Shaping a minibinder against a YdhG-like protein

The target is a YdhG-like domain-containing protein from Opitutaceae, possibly just one domain of it. The site spans several strands and the loops and helices around them, and mixes aromatic side chains with basic ones.

The target sequence is MAPPKALAKPKTVAEYIAAADKKARPKLRALRKCIRTAAPGAVESLKWGMPAHSYKRILMIYGAFKNHVSLFAGTPVIRAFKKELAKHDTAGATVRFPFDQPLPLALIRKLTKHRVKDALEKDGKWRTKP

The starting binder, 83 residues long, is MKMTKEELKKEIDKNVLKVFSILRKAAKIDPDVPNADEVEINMAAVYDKMAQIEDKENLKVALKLAKKELKKLKKEYPKIAKQ

Predicted starting complex, target first:
Amino acid sequence: MAPPKALAKPKTVAEYIAAADKKARPKLRALRKCIRTAAPGAVESLKWGMPAHSYKRILMIYGAFKNHVSLFAGTPVIRAFKKELAKHDTAGATVRFPFDQPLPLALIRKLTKHRVKDALEKDGKWRTKP
Amino acid sequence: MKMTKEELKKEIDKNVLKVFSILRKAAKIDPDVPNADEVEINMAAVYDKMAQIEDKENLKVALKLAKKELKKLKKEYPKIAKQ
């Protein structure tokens, strides 16, 4: 009997990583840990079938592609770290990390913290008290 | 509807860019649309995922989804969509 199709699409970040290619899994695990640490209490979900971490708004999306992981951090973040990202593959709101090179986790932590600060400032400007 | 892969990719790109354009404009005039930066993050993820698709059937699915999202936004922001 063929297995049911229910296992074809992951529903959680953990399932996404478990189903990912062998080359991608350690990169995705490291990225997840890095973002969780830099954005404590962020809710994990899948957006467009890819891992996302959110407070009220999406902080970052990331995912594995054929030969790299992409981090979708937003144009303000990519622009703010233009010098530090100069040797990395960037396009607009995105930075890409090839599987055959180590992840720059210290840099990714800085990108995430910058995005967190920006997101919290924008959420604080909504009609919420305090 | 005998589109090539290249034509499908161009149409996907057109529809995604229009979605992005509408949301950026809406965020400027509607203070309850908080999320030009979130829209950028979502659209970058969609665009990058679509650029890796080589299968024609999956490109057709992606185009259908992009058109559906654009239709939704045109109904929500009709004056912006006409700009």

All structures and binding effects here are model predictions, and experiments might show something different. Each mutant is built on the reference, the best design so far, and compared with it. The first reference is the starting binder, which the model cannot place on the target with confidence.

We begin with E40D, in the binder's second helix, and predicted affinity rises. D40 hydrogen bonds to both the side chain and the backbone of target T75, a natural role for a short carboxylate near the start of a target helix. Without a reliable starting pose, we cannot say what the glutamate was doing. D40 is carried forward.

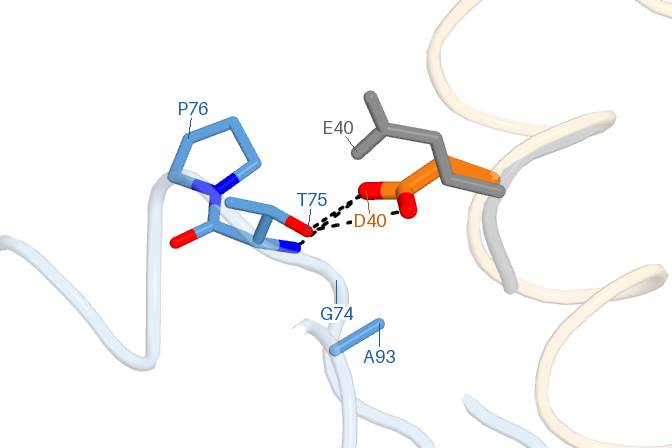
E40D near target T75 and P76, with the old side chain in gray, the new one in orange and target residues in blue. In every panel, a dashed line is a polar contact in that particular model; the text goes by what most predictions agree on, which may be fewer bonds.

N42E, in the same helix, is predicted to bind better. The asparagine already lies against target W48 and hydrogen bonds to it. Glutamate does both and also reaches target I58, while binder F20 gains contact with the tryptophan. The extra length may let the side chain cover more surface while its tip accepts the bond. This becomes the reference.

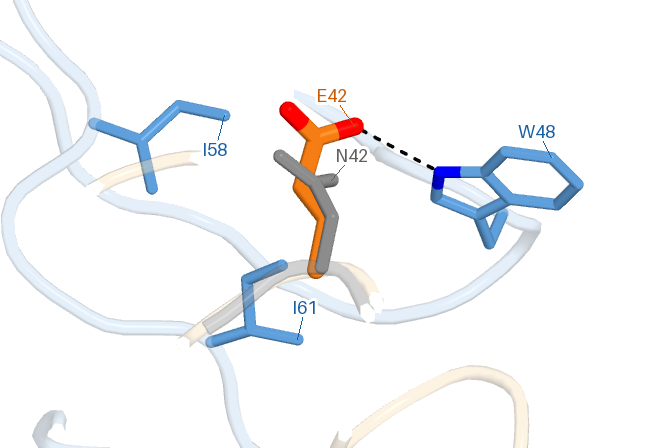
N42E beside target W48, I58 and I61.

With E42Q+K49L, predicted affinity stays about level. Q42 reproduces the glutamate's contacts, suggesting that charge is not essential there. Binder K49 had hydrogen bonded to the backbone of target W48 and rested on target M50, whereas leucine only grazes them. New contacts elsewhere, including a bond from binder D48 to target S70, may compensate. Neither change is kept.

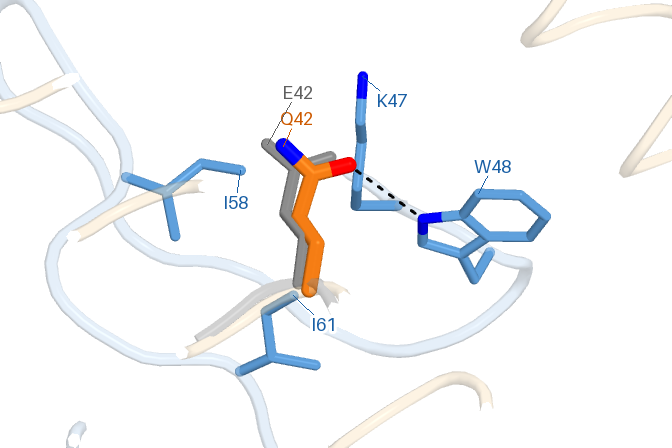
E42Q with target K47, W48, I58 and I61.

For P34A+D48E, the predicted effect is positive. Binder residue 34 only brushes target R57 in either form. Binder D48 sits against target F65 and F72 and forms a salt bridge with target R96; E48 keeps all this and adds hydrogen bonds to target H68 and S70. One more methylene plausibly brings the carboxylate within reach of these strand residues, though the two changes are not tested apart. Both enter the reference.

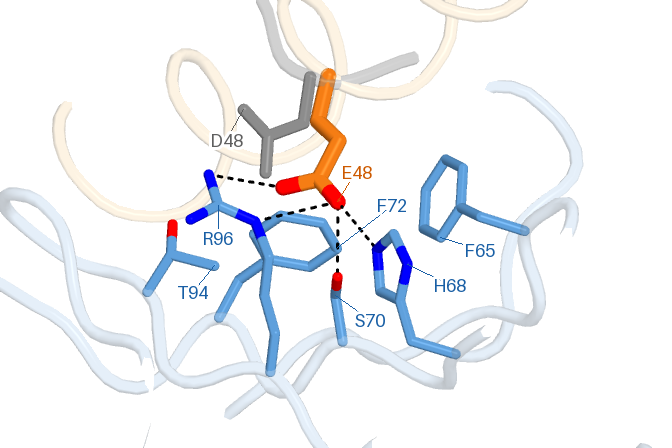
D48E among target F65, H68, S70, F72 and R96.

D37T scores far below the reference in the prediction. Binder D37 forms a salt bridge with target K122, but also lies near the like charge of target D118. Threonine removes that repulsion, hydrogen bonds to D118 and touches target P76 and R115. Yet the salt bridge goes, as do contacts from binder P31 and N35 to target R57. The attraction to this basic patch seems to outweigh the nearby repulsion, and D37 stays.

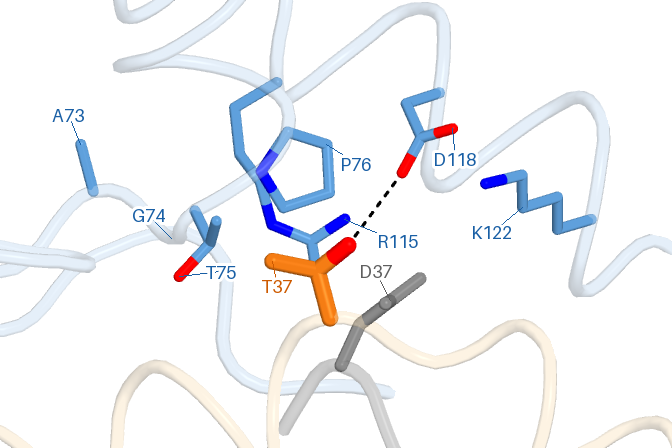
D37T near target P76, R115, D118 and K122.

E42P lowers predicted affinity. Proline cannot make the glutamate's hydrogen bond to target W48 and only skims that ring, while binder E38 loses its hold on target I58. Proline also lacks the backbone NH that a helix normally uses, so local distortion may contribute. We keep E42.

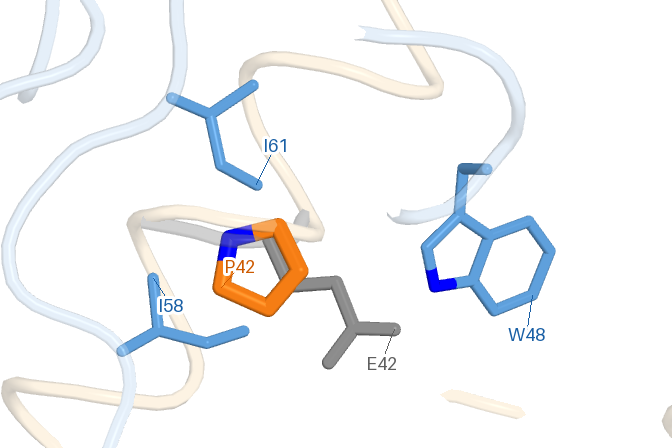
E42P beside target W48, I58 and I61.

V46M+E69F is predicted to bind worse. Both binder positions, in the second and third helices, touch target W48 before and after. Binder V19, however, loses contact with it, and the contacts around target R57 rearrange. The larger side chains may crowd the tryptophan, but we cannot assign the loss to either one. The pair is dropped.

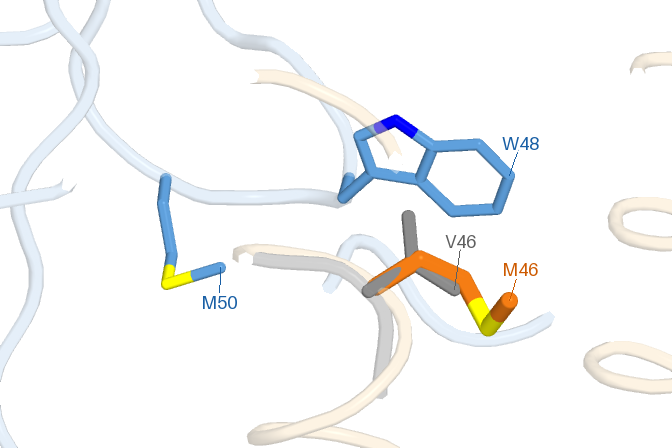
V46M next to target W48 and M50.

Predicted affinity goes up with D30K+Q52N. Binder residue 30, in a loop, has no lasting target contact in either form at this stage. Residue 52, in the second helix, leans on target F65 as either amide. The contacts do not explain the gain, and both changes are carried forward.

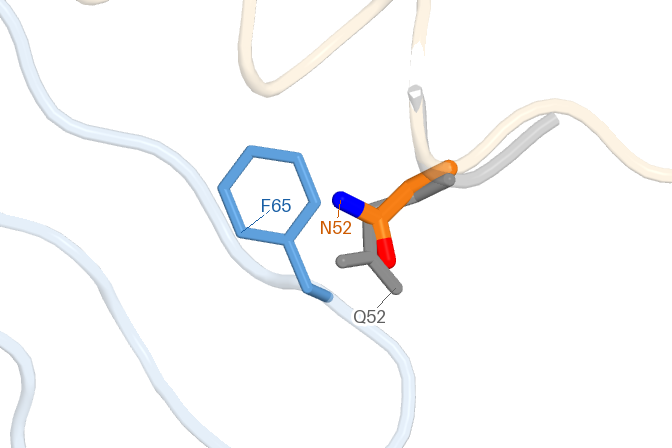
Q52N beside target F65.

The predicted effect of V46I+E69L is strongly negative. I46 still touches target W48, but L69 gives up the contact that glutamate made with it. Farther off, binder P31 leaves target R57 and W126, and binder N35 leaves R57. This is another loss from enlarging residue 46 while making residue 69 hydrophobic, and again the two effects cannot be separated. The reference stands.

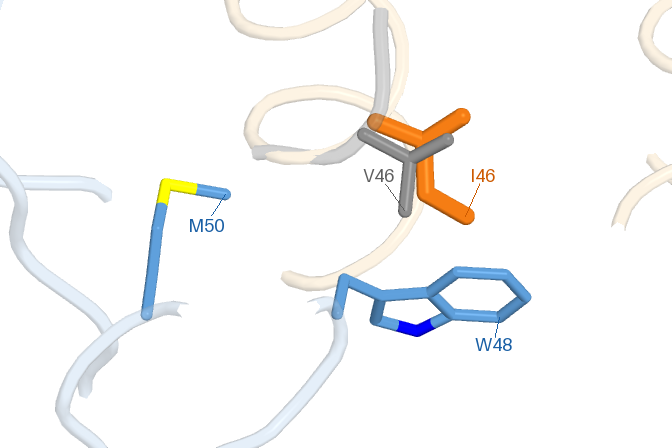
V46I next to target W48 and M50.

D40E+E42A brings predicted affinity down. In this pose, E40 keeps both hydrogen bonds to target T75 and also touches target A93. A42 loses the bond to target W48 and hardly reaches it, and binder M50 and L65 lose contact with that ring too. The contacts point toward the alanine, but this mutant also reverses the earlier favorable change at 40, so both may matter. Neither is kept.

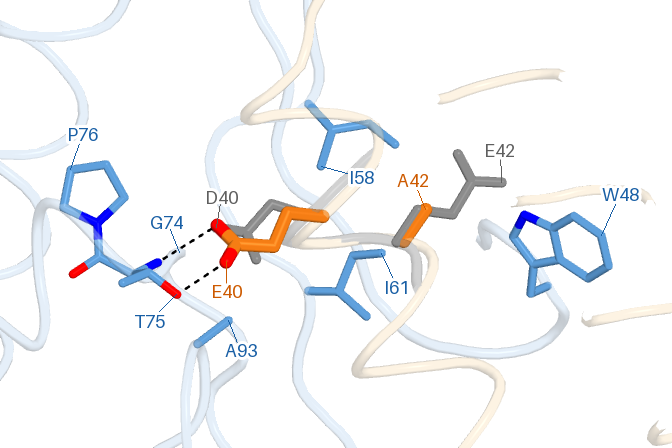
D40E+E42A with target W48, I61, T75 and A93.

D32E+A44I+L65V is predicted to bind much worse. Binder loop residue 32 remains at the fringe of target K56 and R57, and binder V65 touches target W48 as the leucine did. I44 presses against target F72 and A93, which alanine only grazed, while binder D40 loses its bond to the backbone of target T75. A bulky residue at 44 might wedge the helix away, though it is only one of three changes. All are discarded.

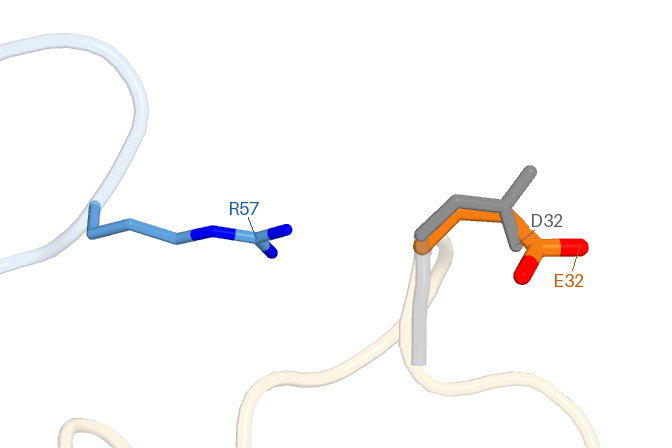
D32E near target R57.

K18E+V33S+N35F scores above the reference in the prediction. Binder residue 18, in the first helix, stays clear of the target. In the loop, V33 only brushed target R57, while S33 settles against target W126. F35 lies on R57 as the asparagine did, and an aromatic ring is a good partner for arginine. Binder D32 gains a salt bridge with target K122, while binder P31 lets go of R57 and W126. The loop appears to reseat itself, with no single change shown to be responsible. All three join the reference.

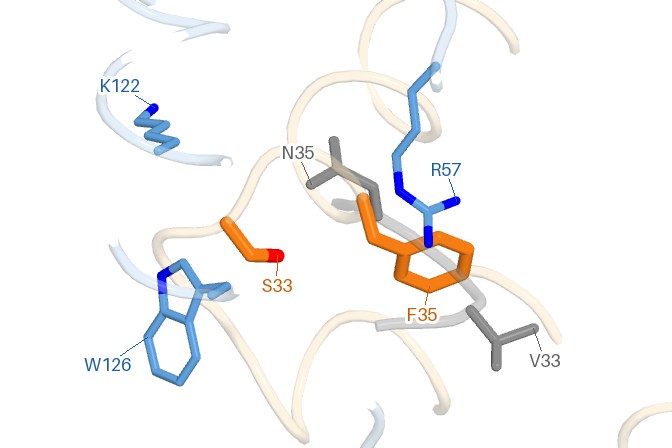
V33S and N35F with target R57, K122 and W126.

With I41S, predicted affinity falls sharply. Binder I41 nestles among target I61, F72, A73, G74 and R115. Serine trades all of that for a hydrogen bond to the G74 backbone, and the salt bridges from binder D32 to target K122 and binder D37 to target R115 also disappear. Since this is a lone change, it is good evidence that I41 acts as a hydrophobic anchor, and it stays.

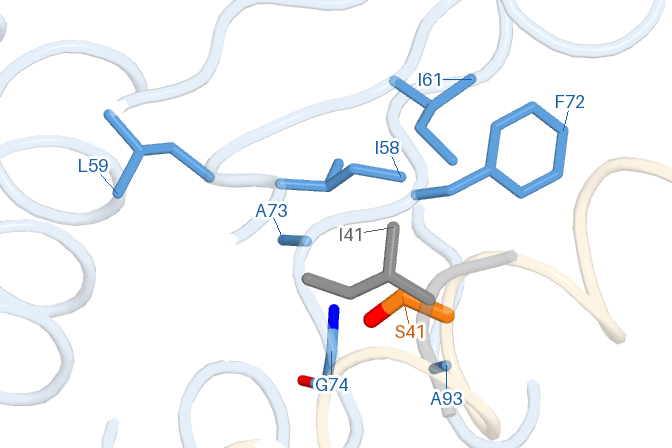
I41S among target I61, F72, A73 and G74.

L65I leaves predicted affinity essentially unchanged. Either side chain reaches target W48 from the binder's third helix, so this position seems to tolerate a different branching at the same size. The reference keeps its leucine.

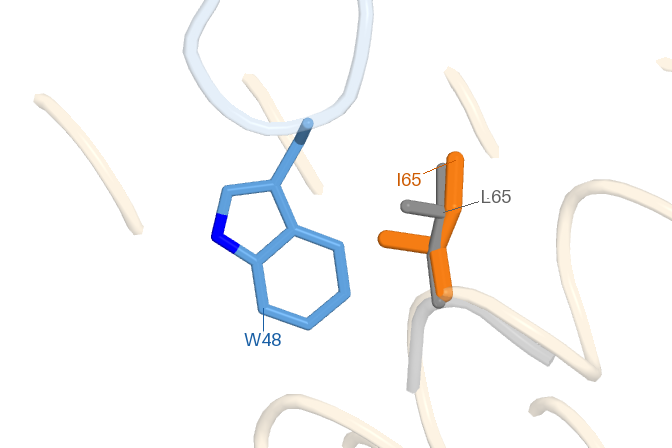
L65I beside target W48.

The predicted effect of M43V+K79E is neutral. Neither binder position, in the second and fourth helices, holds a stable target contact before or after. Binder K49 gains some contact with target W48, to no evident benefit. These changes are left behind.

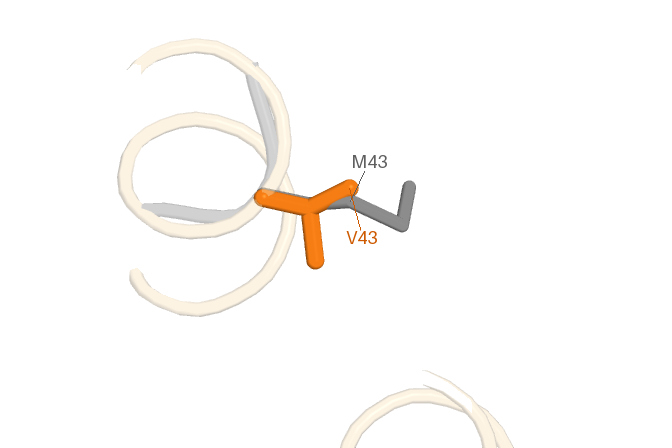
M43V, with no target residue close enough to be drawn.

E42D+A44V+V61A gives a large drop in predicted affinity. D42 keeps the hydrogen bond to target W48 but no longer lies against the ring, turning to a salt bridge with target K47. V44 meets target F72 and A93, while binder A45 loses target M50. Binder A61, in the third helix, just grazes target K9, where valine had no lasting contact. Shortening 42 or enlarging 44 could each fit earlier losses, but neither is isolated here. The reference is retained.

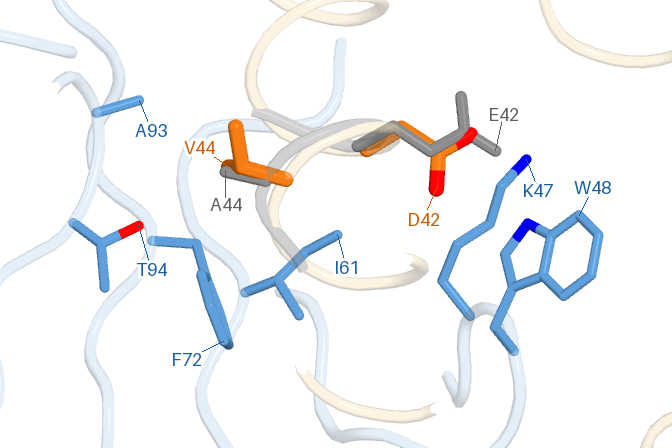
E42D and A44V with target K47, W48, F72 and A93.

The best design overall is therefore the one reached with K18E+V33S+N35F, which also carries E40D+N42E+P34A+D48E+D30K+Q52N. It is predicted to bind far better than the start, and its modelled interface is confident.

Its sequence is MKMTKEELKKEIDKNVLEVFSILRKAAKIKPDSAFADEVDIEMAAVYEKMANIEDKENLKVALKLAKKELKKLKKEYPKIAKQ

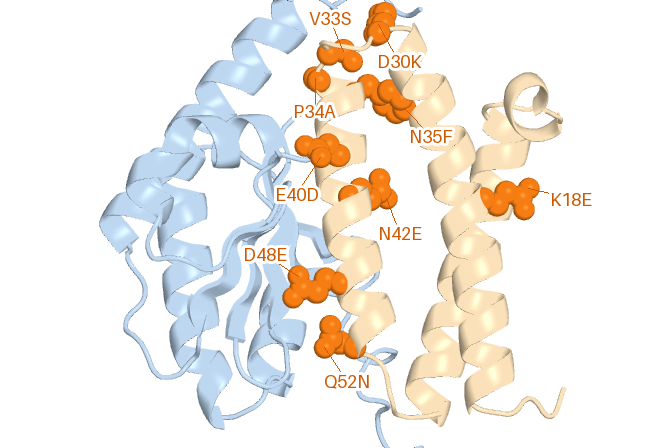
The final complex, with the target in pale blue, the binder in pale orange and side chains that differ from the start as orange spheres.

So what does this target want? The predictions favor an interface carried by the binder's second helix, with hydrophobic I41 seated by target I61 and F72 and small A45 alongside. Around it they favor acids of particular lengths: D37 facing target R115 and K122, E38 at target R57, short D40 at target T75, and longer E48 reaching target H68, S70 and R96. Position 42 appears to need a long polar side chain, glutamate or perhaps glutamine, that both covers and hydrogen bonds to target W48. Binder V19, V46, M50, L65 and E69 complete the setting for that tryptophan. At the edge, the favored design has binder K30, D32 and S33 against target W126, and F35 against target R57.

The predictions argue most clearly against a small polar residue at binder 41, losing the charge at 37, and proline at 42. More tentatively, because these changes came in groups, they disfavor alanine or aspartate at 42, added bulk at 44, and a larger residue at 46 paired with a hydrophobic one at 69.